Target, a SOCS box domain-containing protein from Aeromonas (possibly a single domain of it): MLPLIFATLLLINDPKPTMEAQDICEQFVRTRIEIASFDEISALPIPQKVGEWLVEGQVKGPEGPLLFACHLDHQAERWILLNFSLWAPQPIKEV

Starting nanobody (VHH): EVQLVESGGRLVRTGGSLRLSCAASGFTSSINTMGWFRQAPGKEREVVAAINNHIPLTWHADFVKGRFTISRDNAKNTVYLQMNSLKPEDTAVYYCAAASRGLRLEDADYWGQGTQVTVSS

Backbone model:
Amino acid sequence: MLPLIFATLLLINDPKPTMEAQDICEQFVRTRIEIASFDEISALPIPQKVGEWLVEGQVKGPEGPLLFACHLDHQAERWILLNFSLWAPQPIKEV
Amino acid sequence: EVQLVESGGRLVRTGGSLRLSCAASGFTSSINTMGWFRQAPGKEREVVAAINNHIPLTWHADFVKGRFTISRDNAKNTVYLQMNSLKPEDTAVYYCAAASRGLRLEDADYWGQGTQVTVSS
């Protein structure tokens, strides 16, 4: 039971392309931020868009935290950046 | 804090059209993705469509592709769901949702109260 569940999870979330998407997006973020420390990063394939991935995360920037997103296309063993955004969050006051 | 208010749900005939709106207020710049879920009686809540706030990326579930279109007006912090060619199986409570991270609205941090859409034969 446990090994089958684990294998099923690995097939759904193949770590190699997930790690590659994250690495590519991190490289783009580092071209925009002199010193980047990644707090969180995640990569997911986009449903119904074969080969397309969305990478999102948070990084420590020189003036505070920044959020980022990369829209990537993975075709023929190559990654193409389709779109990229980097922005500062507005402060959120906890209730 | 962040508040989501849906509007536009009503009774329509099969084949009709309806536009839902979700207005967001509060500190919305931390929101990465907004979208719509629906829940029919006796069924689990399911994602209908999603739109990313910061890049031009939208997603629609297979069961609504070609009939529903999600869009966003950034100036008004409002997300819309245009529903065309409505069918009785589209009858559900439609919920606006928002996530501070990711495209996966299953991890949404904020939810609206829902708006009822009823499609009659």

The site is a set of target strands and the loops beside them. Binder CDR2 lies across target Ile46, Leu54, Ala69, His71 and Trp87, CDR3 meets the acidic Glu40 and Glu56, and CDR1 reaches the loop around Gln90. Numbering runs sequentially along each chain and follows no antibody scheme. Every structure and binding verdict here is computed rather than measured. Each mutant is built on, and compared with, the best design so far, called the incumbent.

## Mutant 1: H54Y + L103F

Per the model, H54Y + L103F probably leaves recognition of the target intact. Binder Tyr54 rests against target Trp87 as histidine does, and Phe103 keeps leucine's contact with target Leu54. Backbone hydrogen bonds to target Ser85 and Glu56 drop out, perhaps offset by the larger rings. The start remains the incumbent.

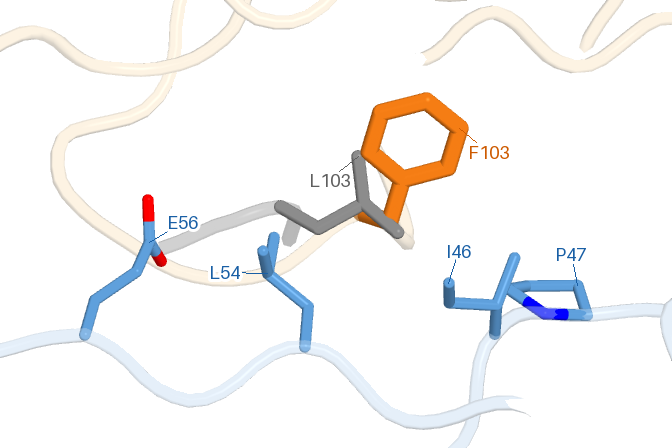
L103F near target Ile46, Pro47, Leu54 and Glu56, with the old side chain gray, the new one orange and target residues blue. Dashes in these pictures mark polar contacts in a single prediction; only those that persist from model to model count as bonds in the text.

## Mutant 2: S29G + R101Q

S29G + R101Q probably impairs binding. In the incumbent, Ser29 hydrogen-bonds to the backbone of target Gln90, and Arg101 forms a salt bridge with target Glu40. The mutant cannot be placed reliably. Glycine has no hydroxyl and glutamine no charge, so either loss could be responsible.

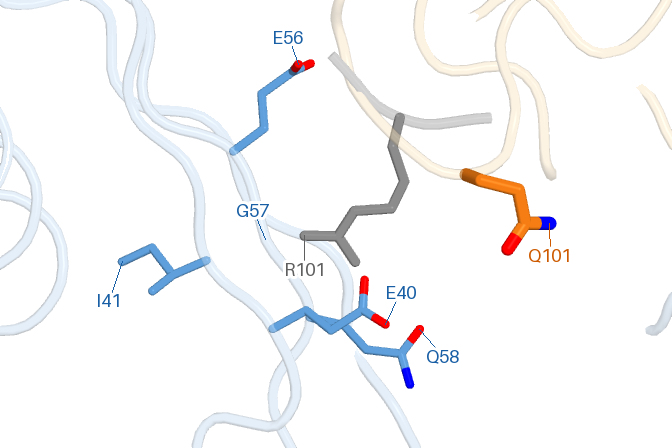
R101Q laid onto the incumbent's pose, near target Glu40, Glu56 and Gly57.

## Mutant 3: R101K + L103R

With R101K + L103R, the nanobody is predicted to bind more strongly. Lys101 keeps the salt bridge to target Glu40 and the contact with Gly57, and adds Glu56 and Leu67. Arg103 gives up leucine's contacts with target Leu54 and Glu56 and only grazes Leu44, while binder Ile55 loses target Asn83. Extra positive charge may suit this acidic patch, but neither change is isolated. Both are carried forward.

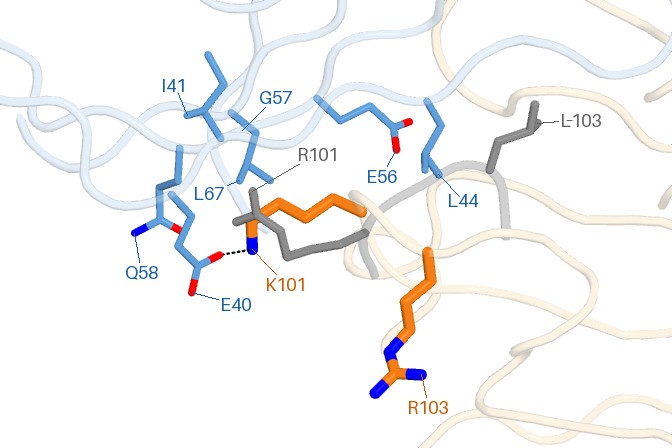
R101K and L103R with target Glu40, Leu44, Glu56 and Leu67.

## Mutant 4: H54N + L57F

Per the model, H54N + L57F probably impairs recognition severely. The incumbent's His54 lies against target Trp87, and its Leu57 nestles among target Ile46, Lys49 and Leu54. No dependable bound arrangement emerges for the mutant. Asparagine may cover the tryptophan poorly, or phenylalanine may crowd the space leucine fills.

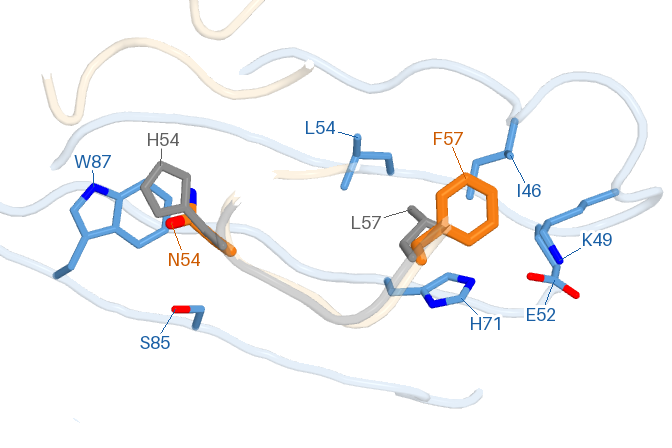
H54N and L57F overlaid on the incumbent's pose, with target Ile46, Lys49, Leu54 and Trp87.

## Mutant 5: T28N + L57F

T28N + L57F probably impairs binding badly, according to the prediction. Binder Thr28 only brushes target Gln90, whereas Leu57 sits in a largely hydrophobic patch. The mutant's placement is again uncertain. Suspicion falls on L57F, which it shares with the previous mutant, though neither tests that change alone.

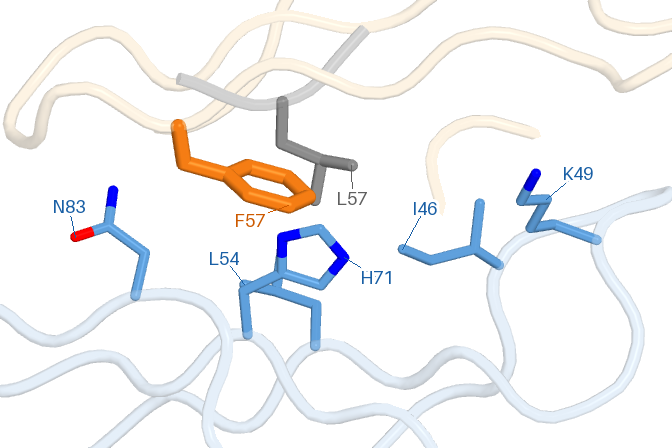
L57F among target Ile46, Lys49, Leu54 and His71.

## Mutant 6: S29K + T33Y

Given S29K + T33Y, the nanobody is expected to bind far less strongly. Beforehand, Ser29 leans on target Gln90 and Thr33 just reaches target Glu56; afterward, the model cannot settle on a complex. Such light contacts hardly explain so large a drop, although the added bulk in CDR1 might.

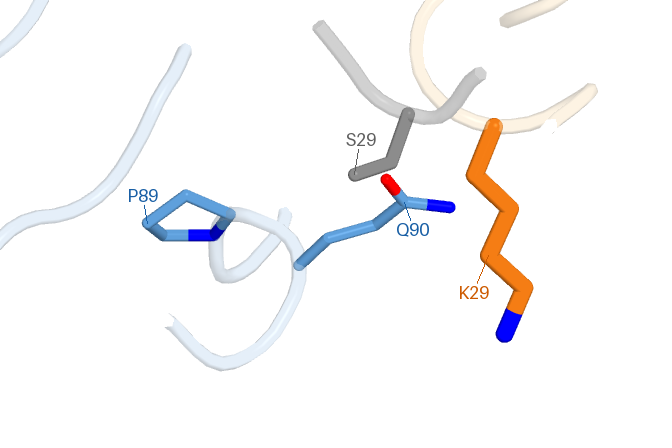
S29K beside target Pro89 and Gln90.

## Mutant 7: L57W

Per the model, L57W probably does severe damage to recognition. Leucine's fit against target Ile46, Lys49 and Leu54 gives way to a complex too uncertain to read. This single change shows that binder position 57 is sensitive in itself, plausibly because a broad, rigid indole cannot fit where a compact, branched side chain does.

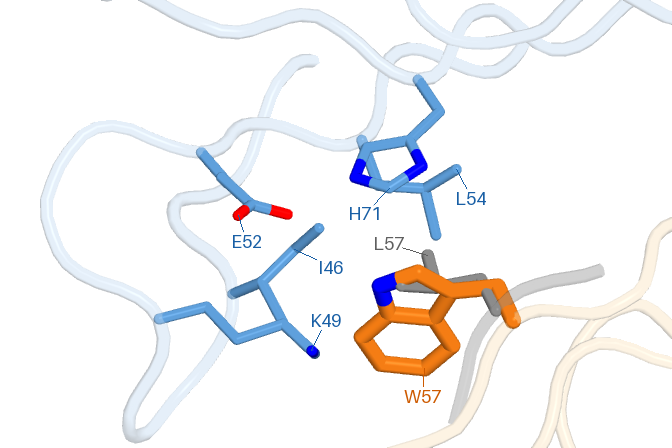
L57W laid onto the incumbent's pose, with target Ile46, Lys49, Leu54 and His71.

## Mutant 8: W59R + K101R

W59R + K101R probably improves binding, as modelled. Binder Trp59 lies against target Ile46 and Pro47; Arg59 keeps Pro47 and adds a hydrogen bond to Gln48. The restored Arg101 holds the same partners as lysine, including the Glu40 salt bridge, and binder Arg104 gains target Pro47. A flexible hydrogen-bond donor may suit this target loop, but the credit cannot be divided. This mutant becomes the incumbent.

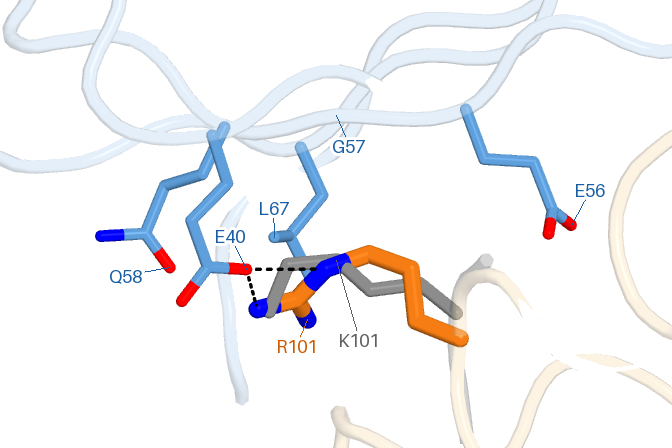
K101R with target Glu40, Glu56, Gly57, Gln58 and Leu67.

## Mutant 9: I55Y + R59Y

With I55Y + R59Y, predicted binding is much weaker. Binder Ile55 contacts target Ala69, His71 and Ser85. Tyr55 trades Ser85 for Leu54 and Asn83 and hydrogen-bonds to His71 and Asn83, while Tyr59 touches target Pro47 and Gln48 without arginine's hydrogen bond.

The whole pose shifts, however. Binder His60 and Asp62 gain hydrogen bonds to target Gln48, and His54 gains target Leu67 but loses its backbone bond to Ser85. Binder Pro56 and Leu57 part from target Asn83 and Lys49, respectively. The new contacts apparently do not repay the cost of unseating CDR2.

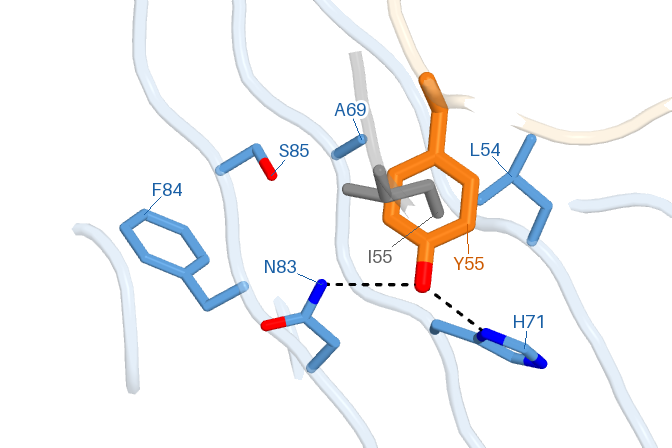
I55Y with target Leu54, Ala69, His71, Asn83 and Ser85.

## Mutant 10: N52S

Per the model, N52S probably impairs recognition sharply. Binder Asn52 hydrogen-bonds to target Glu56, and with serine there is no trustworthy docking. Serine is also polar, but it may be too short to reach the carboxylate.

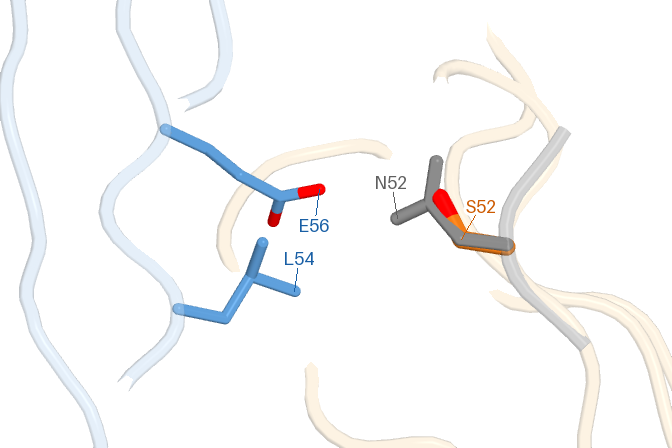
N52S overlaid on the incumbent's pose, beside target Leu54 and Glu56.

## Mutant 11: T58F + G102Q

T58F + G102Q probably costs a great deal of binding, the calculation suggests. In the incumbent, Thr58 skims target Lys49 and the Gly102 backbone hydrogen-bonds to target Glu56. The mutant's position is unresolved. A side chain at 102 could obstruct that close backbone approach, though the bulky Phe58 could also be responsible.

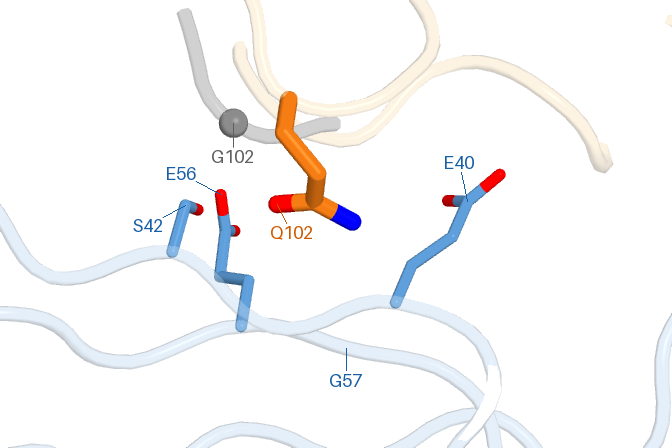
G102Q laid onto the incumbent's pose, near target Glu40, Ser42, Glu56 and Gly57.

## Mutant 12: N52H

If the nanobody takes N52H, it is predicted to bind more strongly. His52 keeps the hydrogen bond to target Glu56 and adds contact with Leu54. Nearby, binder His54 gains a hydrogen bond to target Trp87, Ile55 reaches Phe84, and the Thr58 backbone bonds to Lys49, although Arg101 loses target Gly57. Imidazole seems to offer the polar reach that serine lacks, plus a flat face for packing. His52 joins the incumbent.

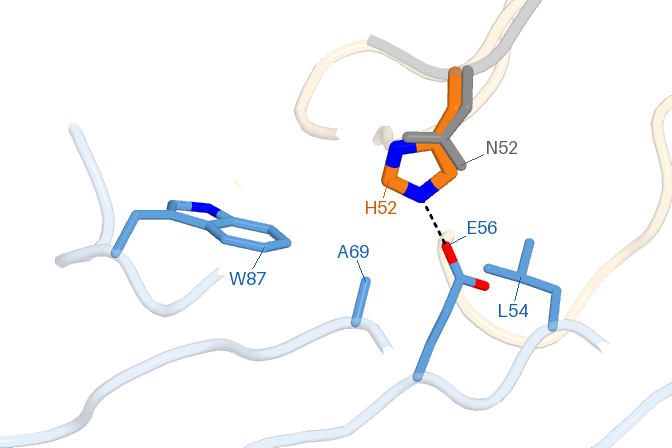
N52H with target Leu54, Glu56, Ala69 and Trp87.

## Mutant 13: H52F + L57F

Per the model, H52F + L57F probably impairs recognition greatly. Phe52 cannot donate histidine's hydrogen bond to target Glu56, and Phe57 replaces a leucine that now touches target His71 as well as Ile46, Lys49 and Leu54. With no reliable complex, and L57F already suspect, the cost of H52F itself stays unknown.

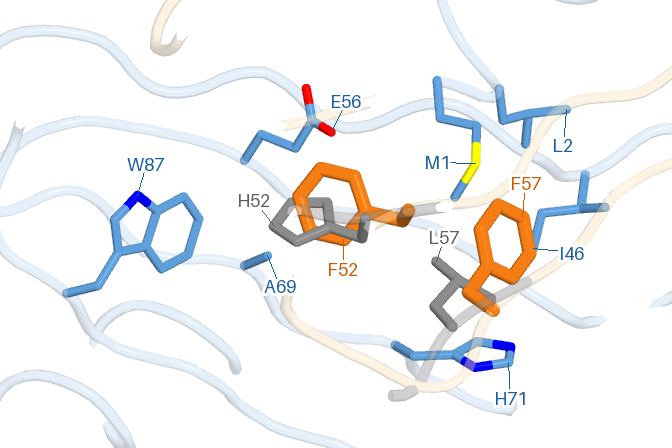
H52F and L57F with target Ile46, Glu56, Ala69, His71 and Trp87.

## Mutant 14: L57N

L57N probably weakens binding drastically in the model. Asn57 hydrogen-bonds to target His71 but gives up leucine's packing with Ile46, Lys49 and Leu54, and binder Arg59 loses its bond to target Gln48. Since asparagine is close to leucine in size, this patch appears to need hydrophobic character as well as fit.

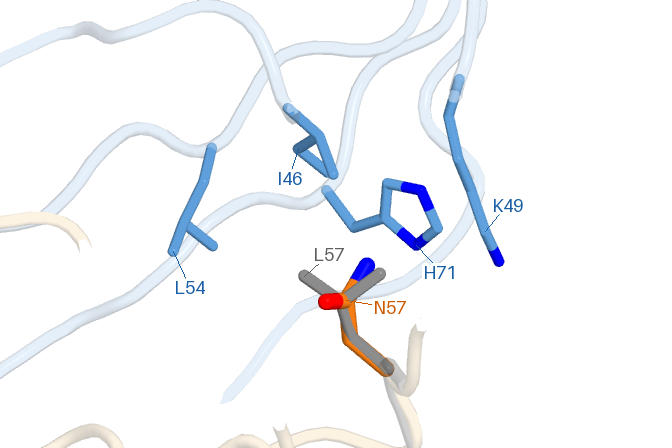
L57N among target Ile46, Lys49, Leu54 and His71.

## Mutant 15: T28Y

With T28Y, the nanobody is expected to bind about as strongly. Thr28 has no consistent partner in the incumbent, and Tyr28 only flicks against target Ile92. This edge of the site seems to have room for a ring but little use for one, and the change is not kept.

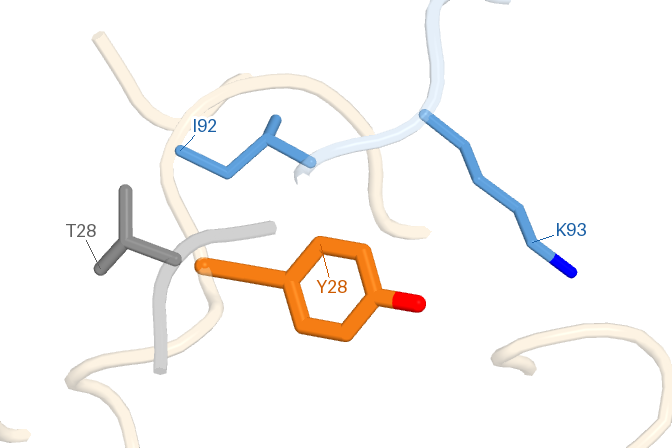
T28Y near target Ile92 and Lys93.

## Mutant 16: L57W

Per the model, L57W probably impairs recognition severely on this incumbent too. Trp57 retains target Ile46 and His71 but loses Lys49 and Leu54, and the bond from binder Arg59 to target Gln48 disappears. The larger side chain reaches less of the patch, which suggests that being hydrophobic is not enough without a matching shape.

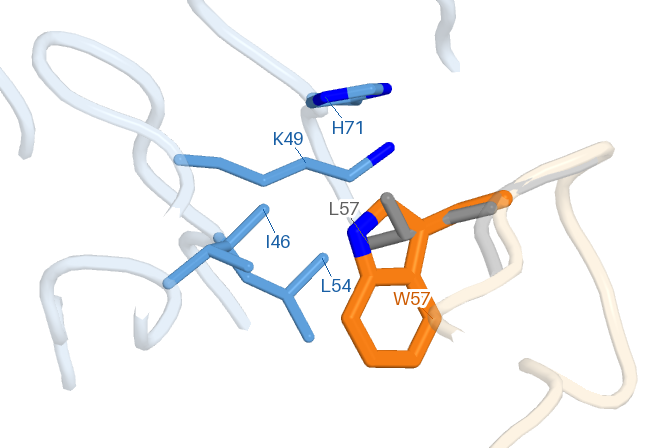
L57W with target Ile46, Lys49, Leu54 and His71.

## Mutant 17: G26D

G26D probably makes no difference to predicted binding. Like glycine, Asp26 has only glancing contact with target Lys93, and no salt bridge forms despite the opposite charges. Binder Ser29 regains its contact and hydrogen bond with target Gln90, without evident benefit. The incumbent stays.

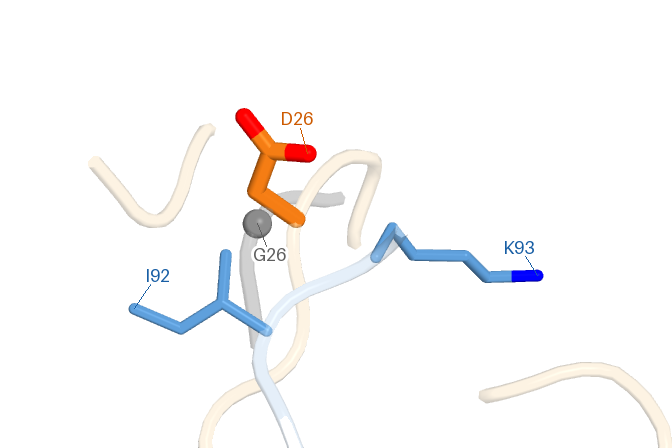
G26D near target Ile92 and Lys93.

## The best design and what the target wants

The best design overall is mutant 12: EVQLVESGGRLVRTGGSLRLSCAASGFTSSINTMGWFRQAPGKEREVVAAIHNHIPLTRHADFVKGRFTISRDNAKNTVYLQMNSLKPEDTAVYYCAAASRGRRLEDADYWGQGTQVTVSS

It differs from the start by N52H + W59R + L103R, position 101 having returned to arginine. It is predicted to bind far better than the start, and its interface is modelled with confidence.

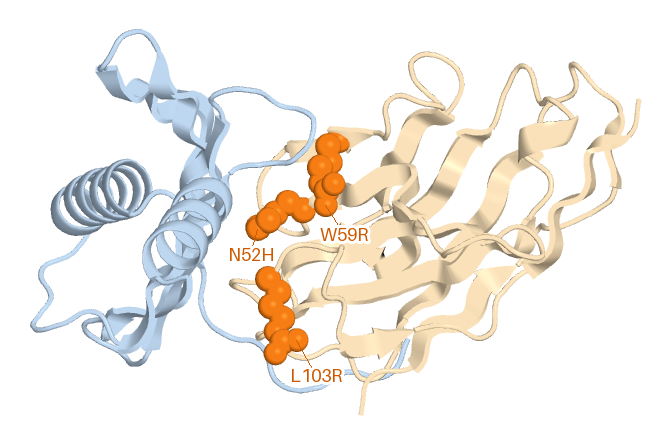
The whole final complex, target pale blue and binder pale orange, with side chains that differ from the start as orange spheres.

The predictions favor an interface centered on CDR2. The clearest preference is for a compact hydrophobic leucine at binder 57, against target Ile46, Lys49, Leu54 and His71. Binder 52 wants a donor long enough to reach target Glu56, and histidine does best. An aromatic ring at binder 54 covers target Trp87, while Ile55 fits the strand surface around Ala69 and His71.

On the weaker evidence of paired changes, the predictions also favor Arg59 at the target's Pro47 and Gln48, a positive charge at binder 101 for target Glu40, and Gly102 for a backbone bond to Glu56. Arg103 is carried along without a clear contact of its own.

They argue against tryptophan, asparagine and probably phenylalanine at 57, and against shortening 52 to serine. Added bulk at 33, 55, 58 or 102 looks risky, though each is tested only alongside another change. The single changes at binder 26 and 28, on the rim, bring no predicted gain.